Interviewer: The target is the bacterial sulfur carrier protein ThiS: MRVKINDTETVFTGETLFELIKSQGLANRTGLAVAVNEIVISRAEWQFHALKEGDEILIIVPAQGG

The starting antibody Fv, with VH and VL each numbered sequentially, is: VH: QVQLLQGGAGLLKPSETLSLTCAVYGGSVSDFFWSWIRQPPGKGLEWIGEISPRGRTKYNPSLESRISISVDTSKNQVFLRVRFVTAADTAVYFCSGDGVLEDDGRKLDIWGQGTMVTVSS VL: DIVMTQSPLSLPVTPGEPASISCRSSQSVQSLFGPNLLVWYLQKPGQAPHLLIYLASTRASGVPGRFSGSGSGTDFTLKISRVEVEDVGVYYCMQTLQDPKTFGQGTKLEIK

All structures and outcomes here are computed predictions, not measurements.

What does VH Asp104→Thr do?

Designer: This CDR-H3 aspartate lies against target Gly25 and Ala27 and hydrogen-bonds to the target backbone at Leu26, Ala27 and Asn28. With threonine, predicted binding is far weaker, so the start remains the running best. No reliable pose emerges, but the shorter, neutral side chain probably cannot replace those bonds.

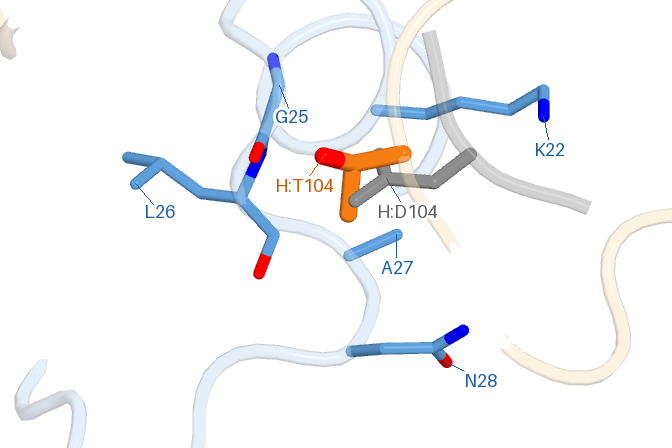
VH Asp104→Thr, with the old side chain gray, the new one orange, and target Lys22 and Gly25 through Asn28 blue. Throughout, dashed lines are the polar contacts of just the one model drawn; the discussion ignores those that don't recur across predictions.

Interviewer: And VH Arg56→Leu + VH Gly99→Gln + VL Leu37→His?

Designer: Arg56 forms a salt bridge with target Glu15, Gly99's backbone bonds to target Lys22, and Leu37 touches target Gln24. Predicted affinity falls. The latter two contacts survive, while Leu56 meets target Thr13 and Gly14. Losing Glu15 may matter, though no mutation is isolated.

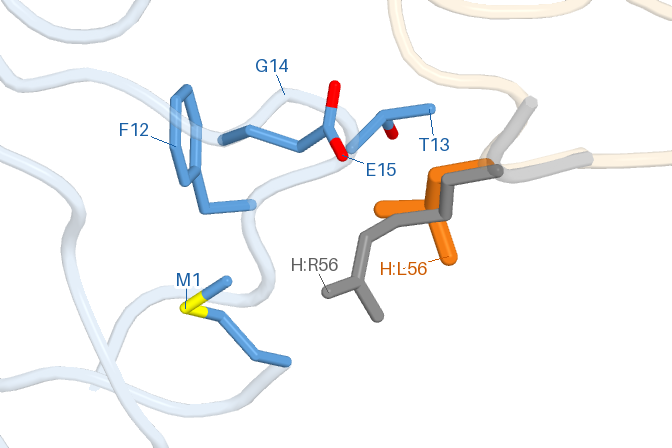
VH Arg56→Leu beside target Thr13, Gly14 and Glu15.

Interviewer: What about VH Val100→Ala + VH Asp103→Tyr + VL Leu37→Gln?

Designer: Val100 rests against target Glu19, Asp103 grazes target Lys22, Ala27 and Asn28, and Leu37 meets target Gln24. The combination is predicted to be severely damaging. The pose is too uncertain to say why.

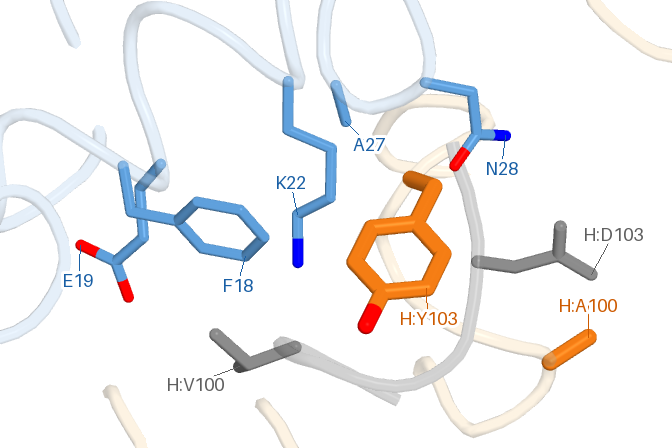
VH Val100→Ala + VH Asp103→Tyr near target Glu19, Lys22 and Asn28.

Interviewer: How does VH Arg56→His + VH Arg106→Glu + VL Pro35→Asn fare?

Designer: Arg56 pairs with target Glu15, Arg106 touches target Ser23, and Pro35 covers target Gly25 and Leu26. Predicted binding is stronger, making this the running best. His56 contacts target Gly14 and Glu15 without a salt bridge, and Glu106 only brushes target Asn28. Asn35 hydrogen-bonds to the backbone of target Gln24, which proline's ring cannot do. That may help, but the credit cannot be divided.

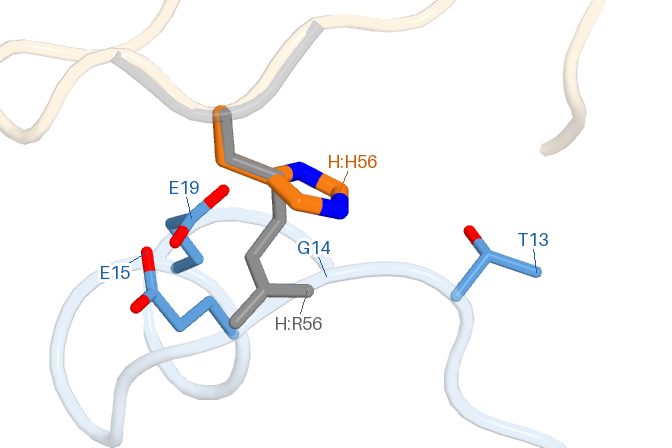
VH Arg56→His near target Gly14 and Glu15, with the old binder overlaid on the new pose.

Interviewer: What happens with VH Phe33→Glu + VH Arg54→Ile + VL Leu37→Ser?

Designer: In the running best, VH Phe33 lies against target Phe18, Glu19 and Lys22, Arg54 pairs with target Glu15, and Leu37 touches target Gly25. Predicted affinity falls sharply. Glu33 gains a salt bridge to target Lys22 but sits near the target's negative Glu19. Ile54 meets target Thr16 and Phe48, and Ser37 makes little contact. Repulsion, lost aromatic packing and the missing arginine could all contribute.

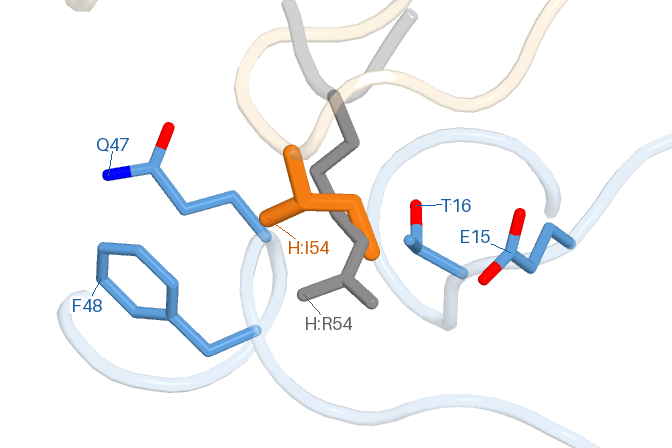
VH Arg54→Ile among target Glu15, Thr16 and Phe48.

Interviewer: And VH Leu108→Ile?

Designer: This CDR-H3 leucine has no persistent target contact. The mutation is predicted to be advantageous and joins the running best. Isoleucine makes no lasting contact either, although VL Tyr54 now meets target Asn28. Any effect is probably indirect, perhaps through loop shape.

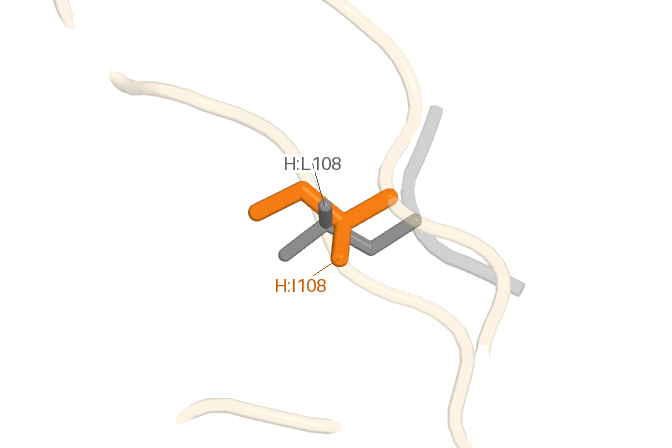
VH Leu108→Ile, with no target residue close enough to draw.

Interviewer: What of VH Phe33→Leu + VH Val100→Leu + VH Glu106→Ser?

Designer: Phe33 spans target Phe18, Glu19 and Lys22, Val100 now touches target Ala27 and Asn28, and Glu106 skims that asparagine. Predicted binding is much weaker. Leu33 keeps only target Lys22, Leu100 shifts to target Phe18 and Gln47, and Ser106's backbone bonds to target Asn28. Reduced coverage of the helix may contribute, as may VH Glu50 approaching target Glu19.

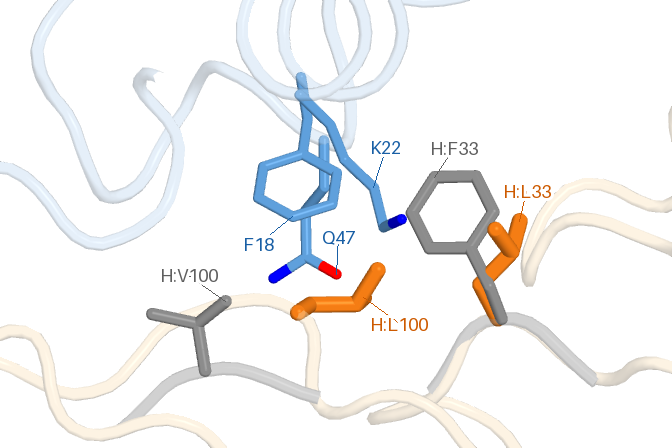
VH Phe33→Leu + VH Val100→Leu near target Phe18, Lys22 and Gln47, with the old binder overlaid on the new pose.

Interviewer: What does VH Lys107→Pro do?

Designer: The lysine only grazes target Asn28. Proline is predicted to diminish binding. It has no stable contact, while VH Phe33 loses target Lys22 and VH Val100 loses target Ala27. Its constrained backbone may distort CDR-H3.

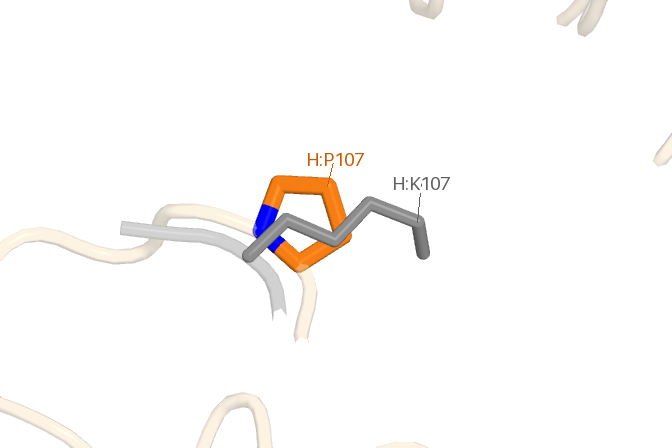
VH Lys107→Pro, with the old binder overlaid on the new pose and no target residue close enough to draw.

Interviewer: How about VH Asp104→Asn + VH Gly105→Leu + VL Leu97→Phe?

Designer: By now Asp104 only skims target Asn28 and Thr30. Gly105's backbone bonds to target Asn28, and Leu97 brushes target Ser23. Predicted affinity rises, and this becomes the running best. Leu105 keeps the backbone bond and nestles against target Asn28, Thr30 and Arg43. It is the likeliest contributor, since neither Asn104 nor Phe97 holds a contact. Asp104 is probably replaceable here because its original bonds are already gone.

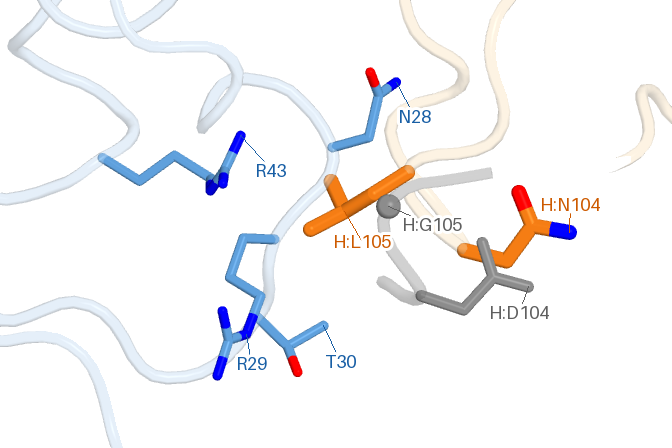
VH Asp104→Asn + VH Gly105→Leu beside target Asn28, Thr30 and Arg43.

Interviewer: And VH Ser30→Gly + VH Leu105→Gly + VH Lys107→Pro?

Designer: Ser30 has no regular contact, Leu105 fills the patch just described, and Lys107 grazes target Asn28. Predicted affinity falls steeply. Gly105 scarcely reaches that asparagine, and Gly30 and Pro107 hold no contact. Lost leucine packing is a plausible cause, but the proline is predicted to be damaging on its own.

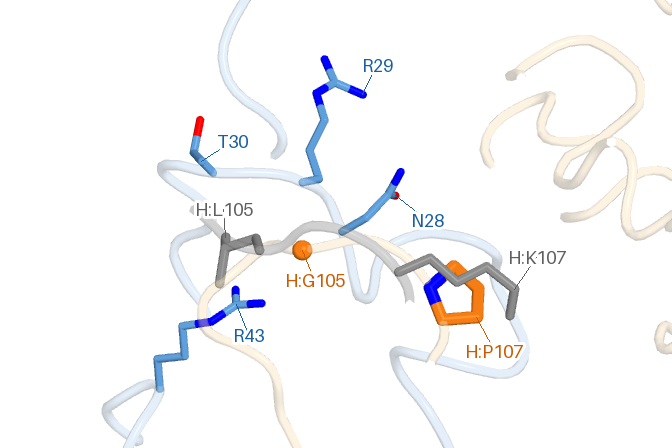
VH Leu105→Gly + VH Lys107→Pro near target Asn28, Thr30 and Arg43.

Interviewer: What happens with VH Val100→Ile + VH Leu105→Asp + VL Asn35→Pro?

Designer: Val100 makes only glancing contacts, Leu105 occupies its patch, and Asn35 bonds to the backbone of target Gln24 and Gly25. Predicted binding is weaker. Ile100 meets target Phe18, but Asp105 disengages, and Pro35 touches target Gly25 without hydrogen bonding. These losses apparently outweigh a new salt bridge from VH Asp103 to target Arg43.

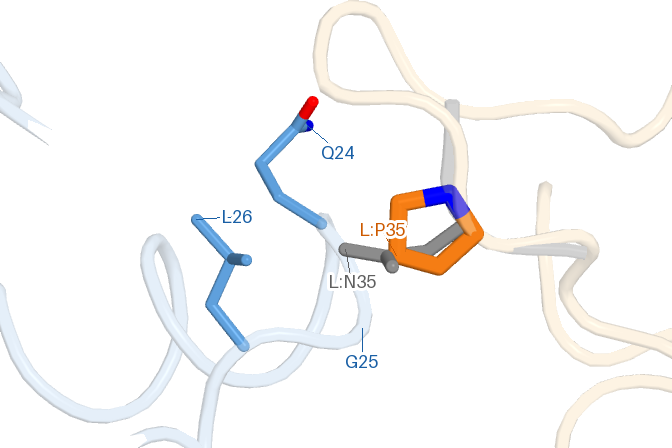
VL Asn35→Pro beside target Gln24, Gly25 and Leu26.

Interviewer: What about VL Asn35→Asp alone?

Designer: This replaces the amide that bonds to target Gln24 and Gly25, and is predicted to be damaging. Aspartate forms a salt bridge with target Arg29 instead. The target backbone probably needs a hydrogen-bond donor, which neither aspartate nor proline supplies.

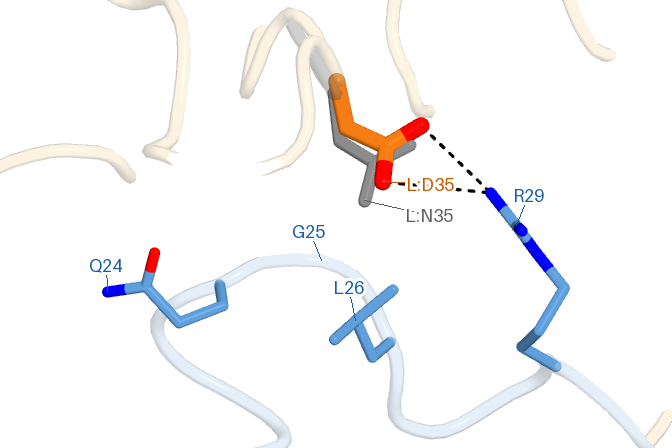
VL Asn35→Asp with target Gln24, Gly25 and Arg29.

Interviewer: And VH Phe33→Asn?

Designer: The ring covers target Phe18, Glu19 and Lys22. Without it, predicted affinity falls. Asparagine only brushes target Lys22. Together with the glutamate and leucine designs, this suggests that the helix favors a broad aromatic face.

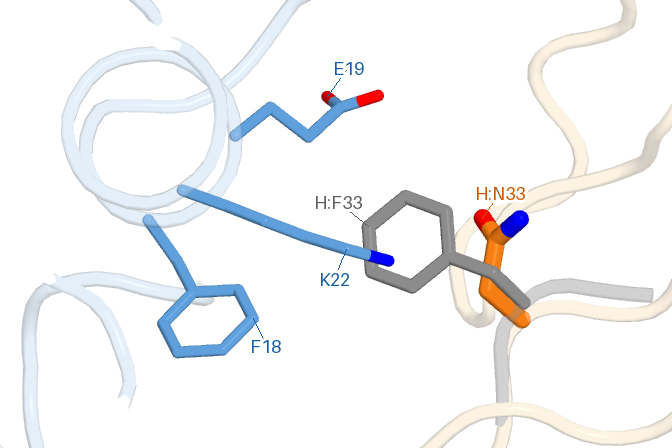
VH Phe33→Asn facing target Phe18, Glu19 and Lys22.

Interviewer: How does VL Tyr54→Ser fare?

Designer: This framework tyrosine now only grazes target Asn28. Serine is predicted to be tolerated, with no clear gain, so it is not kept. It makes no lasting contact, and VL Leu55 loses target Gly25, suggesting that both contacts are peripheral.

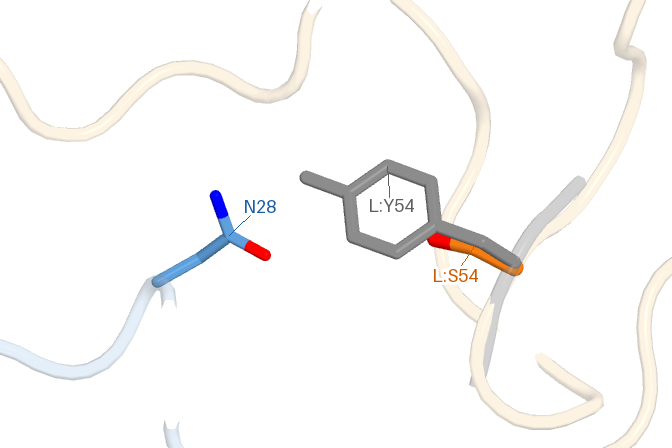
VL Tyr54→Ser near target Asn28.

Interviewer: What of VL Ser31→Thr?

Designer: Ser31 touches target Gln24 and hydrogen-bonds to its backbone. Predicted binding is about the same, and serine stays. Threonine preserves both contacts, presumably because it also carries a hydroxyl.

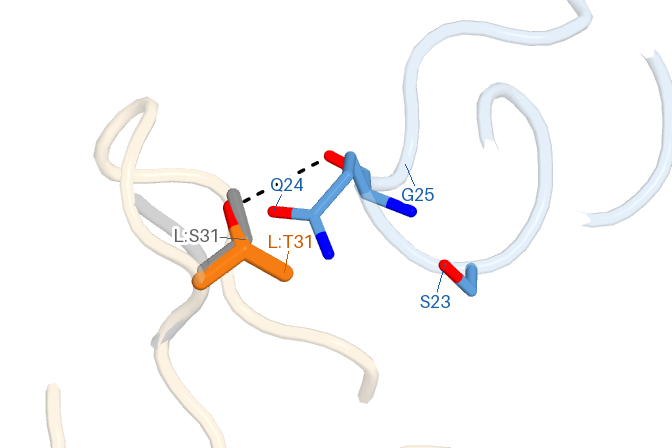
VL Ser31→Thr beside target Ser23, Gln24 and Gly25.

Interviewer: Which design is best overall?

Designer: It carries VH Arg56→His + VH Asp104→Asn + VH Gly105→Leu + VH Arg106→Glu + VH Leu108→Ile + VL Pro35→Asn + VL Leu97→Phe. Its predicted binding is far stronger than the start's, with a confidently modelled interface. Its sequence is: VH: QVQLLQGGAGLLKPSETLSLTCAVYGGSVSDFFWSWIRQPPGKGLEWIGEISPRGHTKYNPSLESRISISVDTSKNQVFLRVRFVTAADTAVYFCSGDGVLEDNLEKIDIWGQGTMVTVSS VL: DIVMTQSPLSLPVTPGEPASISCRSSQSVQSLFGNNLLVWYLQKPGQAPHLLIYLASTRASGVPGRFSGSGSGTDFTLKISRVEVEDVGVYYCMQTFQDPKTFGQGTKLEIK

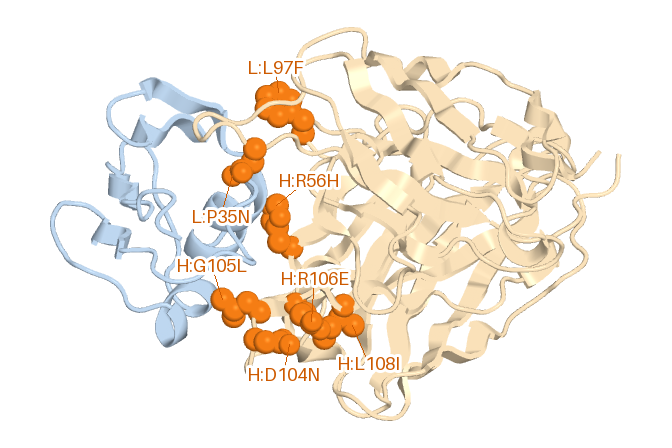
The whole final complex, with the target pale blue, the binder pale orange and side chains that differ from the start as orange spheres.

Interviewer: What does this target want from a binder?

Designer: The predictions favor an aromatic ring at VH 33 against the target helix and a neutral hydrogen-bond donor at VL 35 for the backbone of target Gln24 and Gly25. They also favor isoleucine at VH 108 and, less certainly, leucine at VH 105 against target Asn28, Thr30 and Arg43. Either serine or threonine suits VL 31.

Other modelled contacts are untested by mutation: VL Leu32 and Phe33 cover a largely hydrophobic patch around target Ile5, VH Asp98 pairs with target Lys22, and VH Lys58 bonds to target Thr13.

The predictions disfavor proline at VH 107, smaller residues at VH 33, and giving up bonds to the target backbone at VL 35, even for a salt bridge.